Target, a cytosolic fatty-acid binding protein domain from Metatheria: MTFPKQLLGKWRLVESKGFDEYMKEVGVGMALRKMAGMAKPDVYISENGDVITIKTESTIKTTQFSFKLGEKFDETTADGRKTQTLCTLDNDTLIQLQAWDGKESTITRKVEDGKLLVDCVMNNVTCHRVYEKAE

Starting design, a 78-residue minibinder: SGAERRRNRREMRHLLAVLRRRLRDEGYSRRQIEKAARSLAREVRERGMLGEVAMLAIVVEKMSPEALRAIVEDAAKQ

In silico complex, binder last:
Amino acid sequence: MTFPKQLLGKWRLVESKGFDEYMKEVGVGMALRKMAGMAKPDVYISENGDVITIKTESTIKTTQFSFKLGEKFDETTADGRKTQTLCTLDNDTLIQLQAWDGKESTITRKVEDGKLLVDCVMNNVTCHRVYEKAE
Amino acid sequence: SGAERRRNRREMRHLLAVLRRRLRDEGYSRRQIEKAARSLAREVRERGMLGEVAMLAIVVEKMSPEALRAIVEDAAKQ
């Protein structure tokens, strides 16, 4: 599979809807949700060969993970979950499926009109975040 | 490592001191303050966020009265 080149680069958060609700659904407590909601992260997406790296950088925490499409890996999420994660492509949409403790959440990333659209879904709760290209 | 554990304990004490001060300034009771402090400390440990405690203290210093109230009310339900 060929990783969509339009996903690559540095992205800056400009819009977020439903993030508090998504964090609550995932199990993040009130105090940490209030703190995380104050952050406006940058996201860096890069590739080296068939390895993709996604780094999220905020004033509170920097996290990153690397993967090959179609290969499960162990991820520690920013909120501390230990997940088994699988990243795949559906056309030019990157789909990240996280599984832990019998639960699951899906994060999708796609580029439309030069903006990175990120949806986070768990159960019936959806978060929509929009990033614009920064570099 | 022992040095890392000592730093983590020191930074946690500072975070909780900041939270206690902010809640006291807002007029909450000693019981409310201690419940909130225990709840935050528990979550920080459970989430593996001991390495971020110094930055969390900075964030708590800047929290609005409304955010602080939400923390107290949530802790009361636990």

The site combined a helical stretch of the target (M30, A31, L32, K34, M35 and M38) with nearby loops carrying G27 to G29, S58 to K61, and D79. The binder met it with its second, third and fourth helices and the loop between the last two. All structures and outcomes here were computed rather than measured, so every verdict on binding is a prediction. Each candidate made one swap in the template, the best design up to that point.

## Candidate 1: E43F

The predicted effect of E43F on binding was strongly negative. In the binder's second helix, E43 had hydrogen-bonded to the backbone of target G29 and rested against G29 and L32. Phenylalanine cannot make that bond, which may be why no reliable bound arrangement emerged.

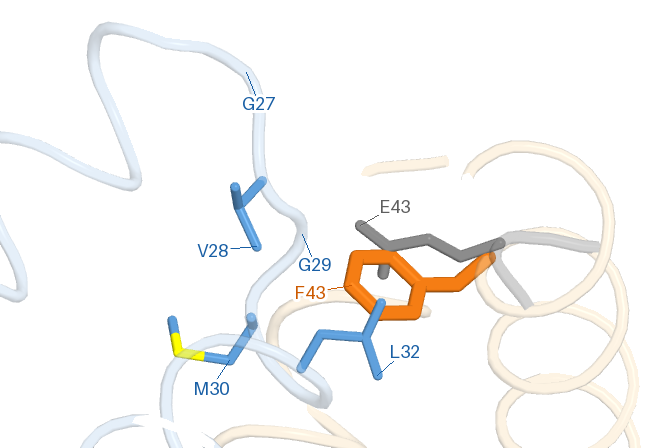
E43F laid onto the template's pose, with the old side chain gray, the new one orange and target residues, including G29 and L32, blue. Dashes in these pictures mark polar contacts in a single prediction; the discussion ignores those that don't recur across predictions.

## Candidate 2: M49S

With M49S introduced, predicted affinity fell. M49, in the binder's third helix, had leaned on target L32, whereas serine only grazed target K61. The small polar side chain probably left the leucine less well covered.

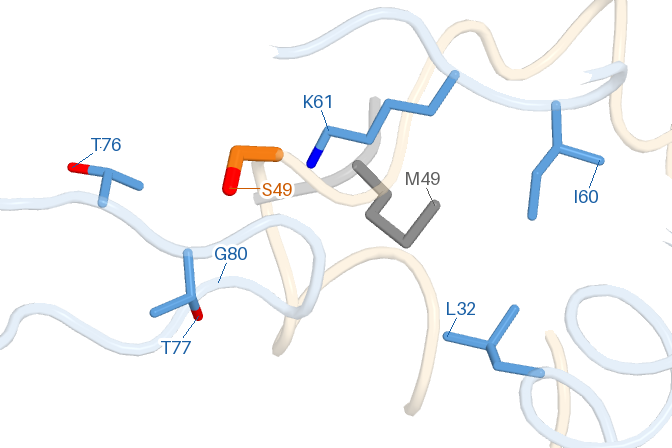
M49S with target residues including L32, I60 and K61.

## Candidate 3: R47W

The R47W variant was modelled as a far weaker binder and could not be placed with confidence. From the second helix, binder R47 had hydrogen-bonded to the backbones of target G27 and D79, formed a salt bridge with D79, and touched V28 and L32. Tryptophan offers bulk but no charge, and presumably could not sustain this network.

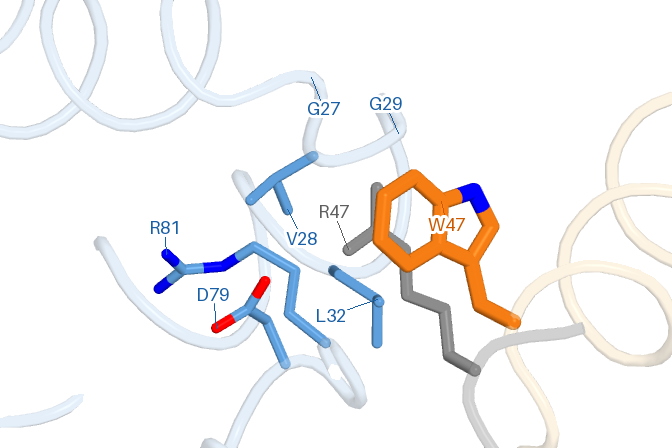
R47W with target G27, V28, L32 and D79 among the residues shown.

## Candidate 4: V59I

In the predictions, V59I appeared neutral, and the template kept its valine. Both side chains reached from the third helix to target M35, M38 and I60, although binder L56 lost contact with target L32 in the variant. This hydrophobic patch seemed to accept an extra carbon without rewarding it.

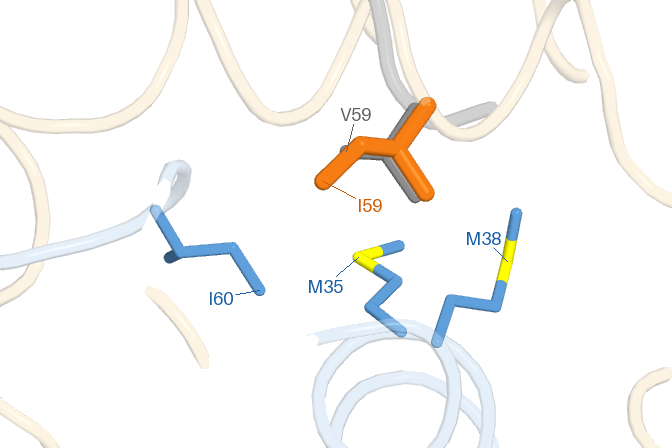
V59I beside target M35, M38 and I60.

## Candidate 5: E43R

The computed effect of E43R on binding was severely negative, and no dependable pose was found. Arginine is polar, but it is longer than glutamate and donates hydrogen bonds where glutamate accepts them. It probably could not take over the bond to the backbone of target G29.

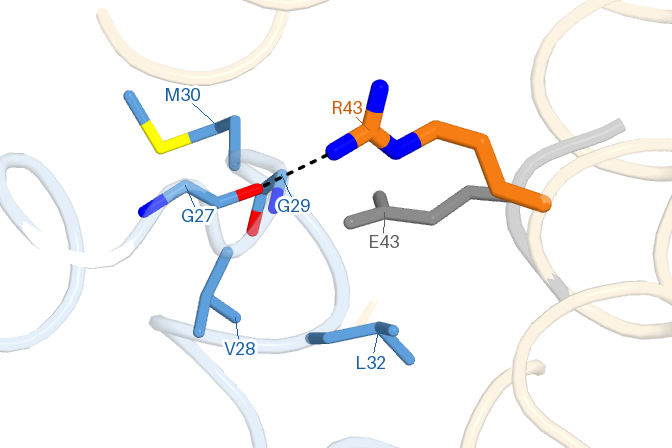
E43R near target G27 to M30 and L32.

## Candidate 6: R47T

With R47T in place, modelled affinity dropped sharply and the binder's placement became uncertain. Threonine is uncharged and likely too short to reach target G27 and D79. Taken with the tryptophan result, this suggested that the position depended on arginine's combination of reach, charge and hydrogen bonding.

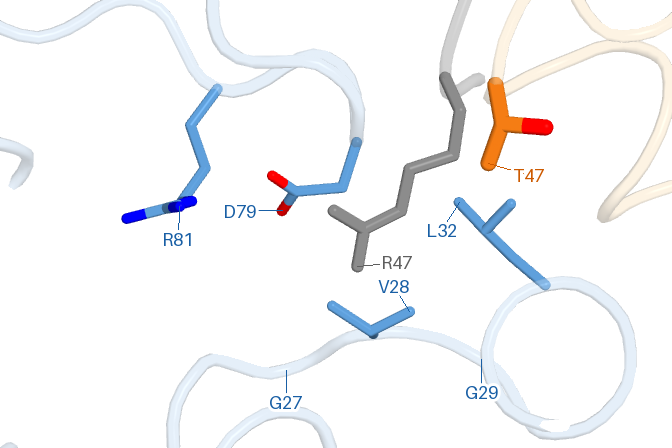
R47T with target residues including G27, V28 and D79.

## Candidate 7: V53A

The V53A variant was seemingly a stronger binder in the model, and it became the template. Neither valine nor alanine at this third-helix position kept steady contact with the target, so the contacts did not explain the gain. Alanine's greater preference for helices may have helped the binder's own fold.

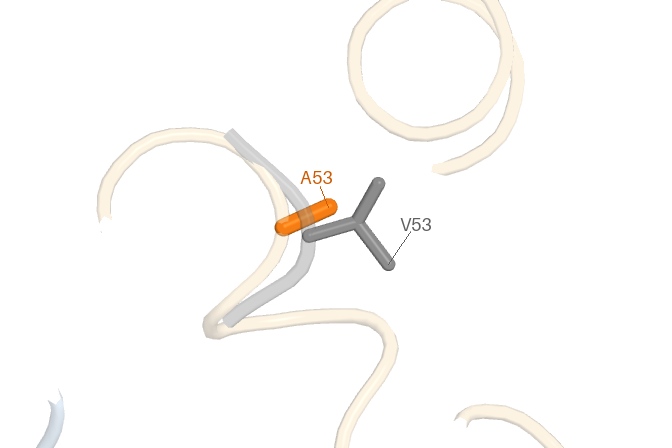
V53A, with no target residue close enough to be drawn.

## Candidate 8: L56A

By the calculations, L56A appeared to compromise binding. In the third helix, binder L56 had spanned target L32, M35 and I60, while alanine reached only M35. Binder V60 also lost touch with M35. New contacts from binder M55 to target T59 and from binder A67 to target K34 apparently did not repay the lost hydrophobic packing.

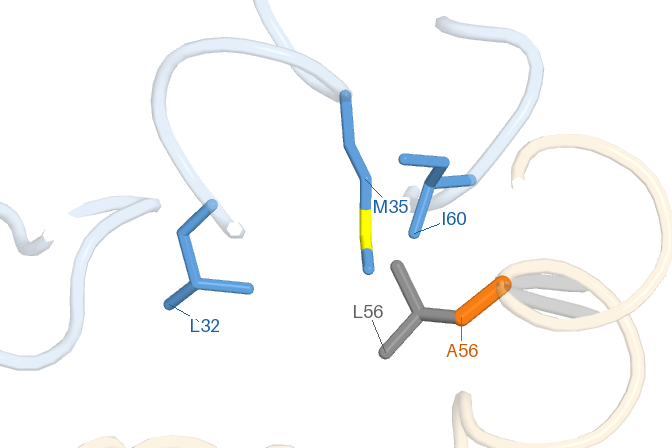
L56A facing target L32, M35 and I60.

## Candidate 9: E52Y

The predicted effect of E52Y on binding was negative. Both residues lay against target I60 and K61 from the third helix, but in the variant binder M49 shifted from target L32 to K61. That shift, or the removal of a negative charge beside the lysine, may have been the cost.

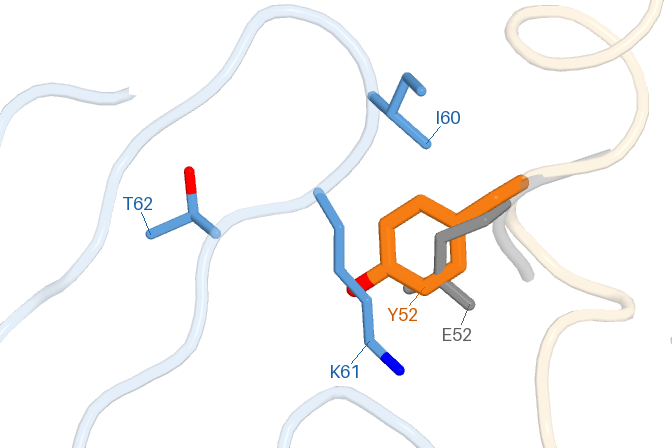
E52Y beside target I60, K61 and T62.

## Candidate 10: K62L

With K62L introduced, expected affinity declined. Lysine and leucine alike only brushed target M38 from the end of the third helix, and binder A67 gained a contact with target K34. The contacts gave no clear reason for the decline.

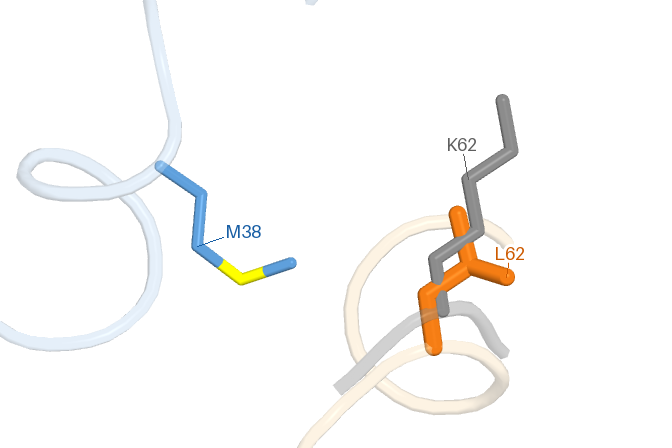
K62L near target M38.

## Candidate 11: E43Y

Modelled with the target, the E43Y variant looked a much weaker binder and had no trustworthy pose. Tyrosine's hydroxyl can form hydrogen bonds, but at the tip of a bulky ring it was probably ill placed to replace glutamate at target G29.

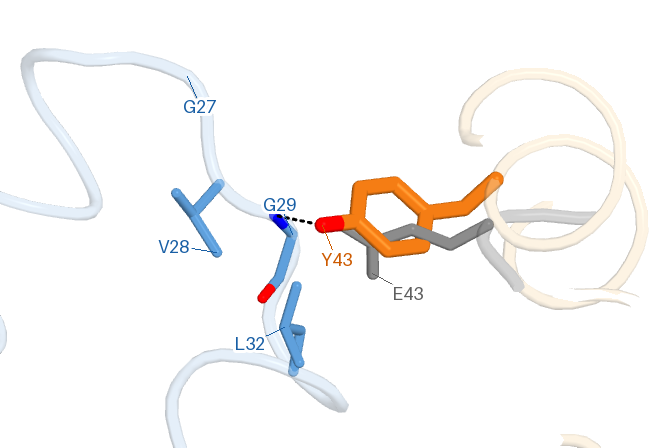
E43Y near target G27, V28, G29 and L32.

## Candidate 12: I71Y

In the predictions, I71Y appeared to damage binding badly. Binder I71, in the fourth helix, had sat against target A31, and with tyrosine there the complex could not be modelled reliably. Close packing against so small a residue may have left no room for an aromatic ring.

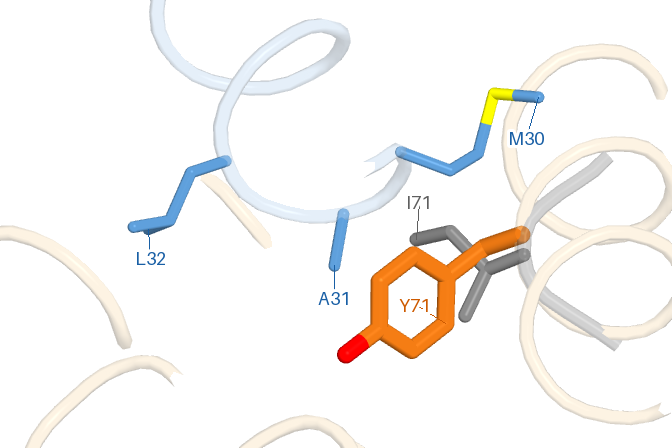
I71Y laid onto the template's pose, with target M30, A31 and L32.

## Candidate 13: M55R

The computed effect of M55R on binding was positive, and the swap joined V53A in the template. Arginine lay against target I60 from the third helix just as methionine had, so the contacts left the gain unexplained. Its hydrocarbon stem may have preserved the packing while its charged tip was more at home in water.

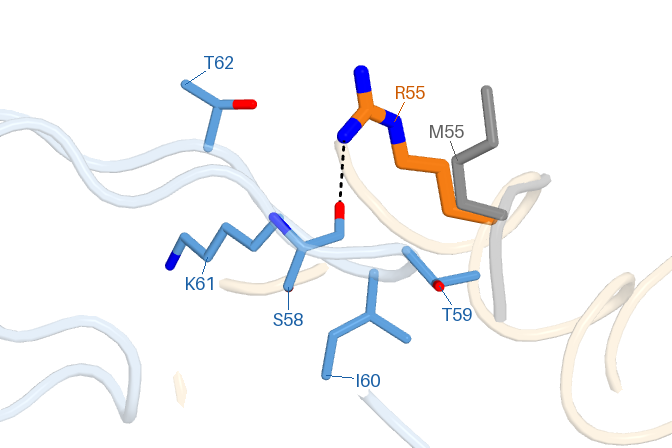
M55R beside target S58 to T62.

## Candidate 14: L40I

With L40I introduced, predicted affinity fell steeply. Binder L40, in the second helix, had pressed on target M35, whereas isoleucine met target A31 instead. The two side chains are the same size, which suggested that branching nearer the backbone gave a poor shape for reaching M35.

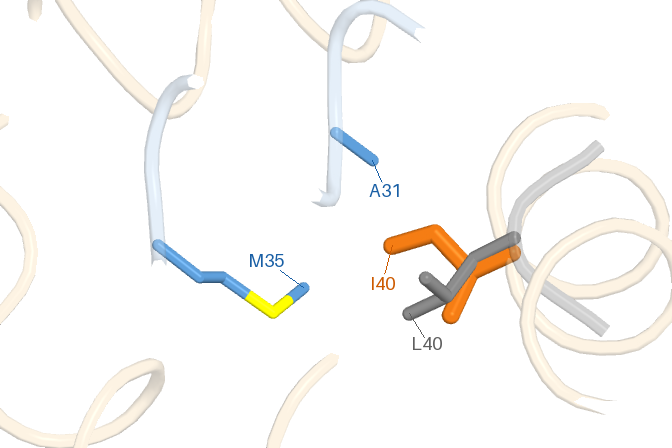
L40I with target A31 and M35.

## Candidate 15: E43D

The E43D variant came out of the modelling as a weaker binder. Aspartate kept the charge and the contact with target L32, but lost both the hydrogen bond and the packing at target G29. Being one carbon shorter, it probably could not reach that backbone.

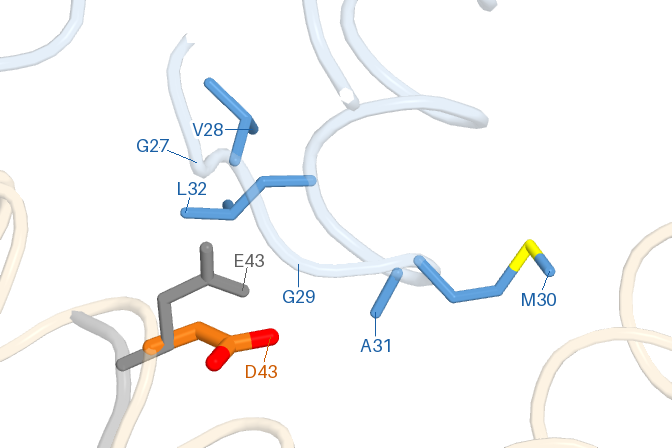
E43D beside target G27 to L32.

## Candidate 16: M63L

By the calculations, M63L appeared to boost binding, and it was carried forward with V53A+M55R. From the loop after the third helix, leucine kept methionine's contacts with target K34 and M35. Elsewhere, binder E43 stopped packing against target G29 while keeping its hydrogen bond, and binder R47 and M49 lost target L32. These losses did not explain a gain, though the less flexible leucine may have settled against the target helix more readily.

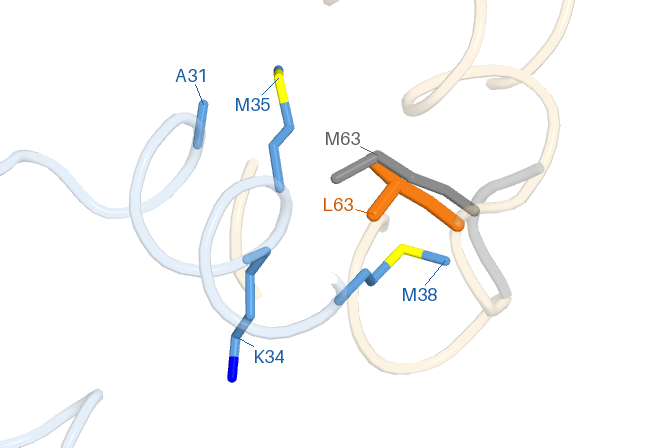
M63L with target A31, K34, M35 and M38.

## Candidate 17: E52D

The predicted effect of E52D on binding was about neutral, so E52 stayed. Aspartate remained against target K61 and added a salt bridge to it, while binder L56 lost contact with target I60. The changes may have cancelled, or the bridge may have been worth little in competition with water.

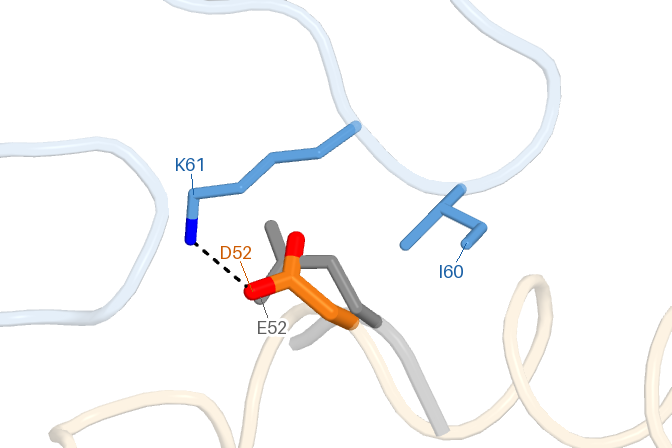
E52D beside target I60 and K61.

## Candidate 18: L63A

With L63A in place, computed affinity fell a long way. Leucine had covered target K34 and M35, whereas alanine merely skimmed target M38. Binder E43, R47 and M49 regained the packing lost with M63L, although R47 no longer packed against target D79. The result suggested that a sizeable hydrophobic side chain here mattered more than those recovered contacts.

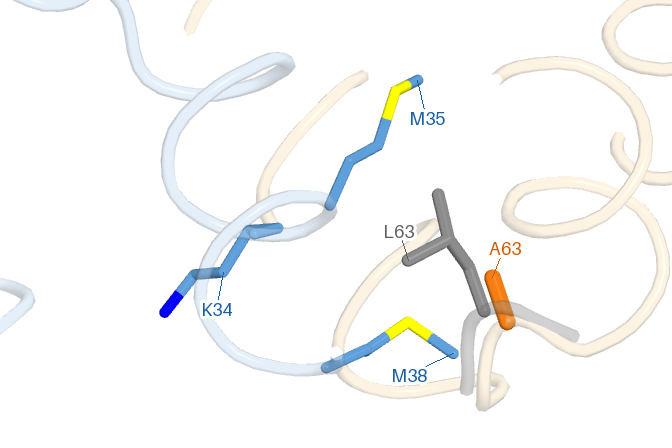
L63A with target K34, M35 and M38.

## Candidate 19: E43L

The E43L variant was seemingly a far weaker binder in the modelled complex. Leucine touched target G29, A31 and L32 but could not make the backbone hydrogen bond. Binder R47 and M49 regained target L32, while R47 lost its packing against target V28 and D79. Added nonpolar contact was apparently no substitute for glutamate's bond.

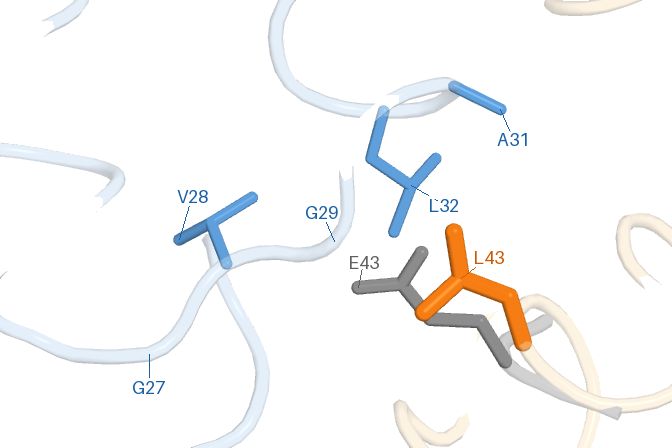
E43L with target G27, V28, G29, A31 and L32.

## The final design and what the target favored

The best design was V53A+M55R+M63L, predicted to bind far better than the start and modelled with a confident interface.

Final sequence: SGAERRRNRREMRHLLAVLRRRLRDEGYSRRQIEKAARSLAREVRERGMLGEAARLAIVVEKLSPEALRAIVEDAAKQ

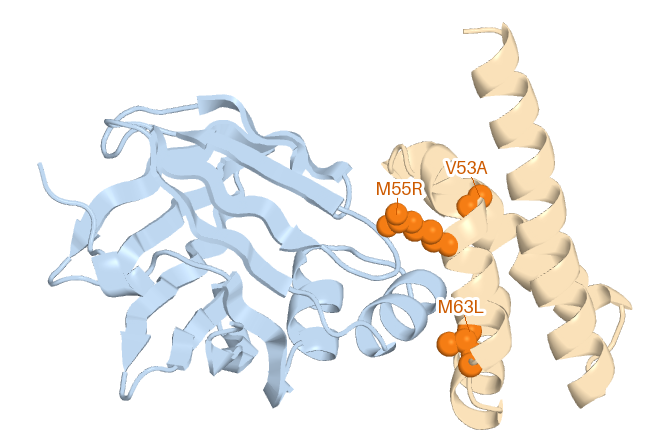
The final complex, with the target pale blue, the binder pale orange and the V53A+M55R+M63L side chains as orange spheres.

The predictions favored a pair of polar anchors on the binder's second helix: glutamate at 43, long enough to bond to the backbone of target G29, and arginine at 47, engaging target G27 and D79. Every replacement tried at either position lowered predicted binding, even aspartate at 43.

Beside those anchors, they favored well-fitted hydrophobic side chains around target L32, M35 and I60. On the binder this meant leucine at 40, 56 and 63, methionine over serine at 49, and valine or isoleucine at 59. They also preferred either acidic residue over tyrosine at 52, alanine at 53, arginine at 55 and lysine at 62, although the contacts did not explain the last three. The changes they most clearly disfavored were disturbing either anchor, shrinking binder positions 56 or 63 to alanine, swapping leucine for isoleucine at 40, and placing tyrosine at 71 against target A31.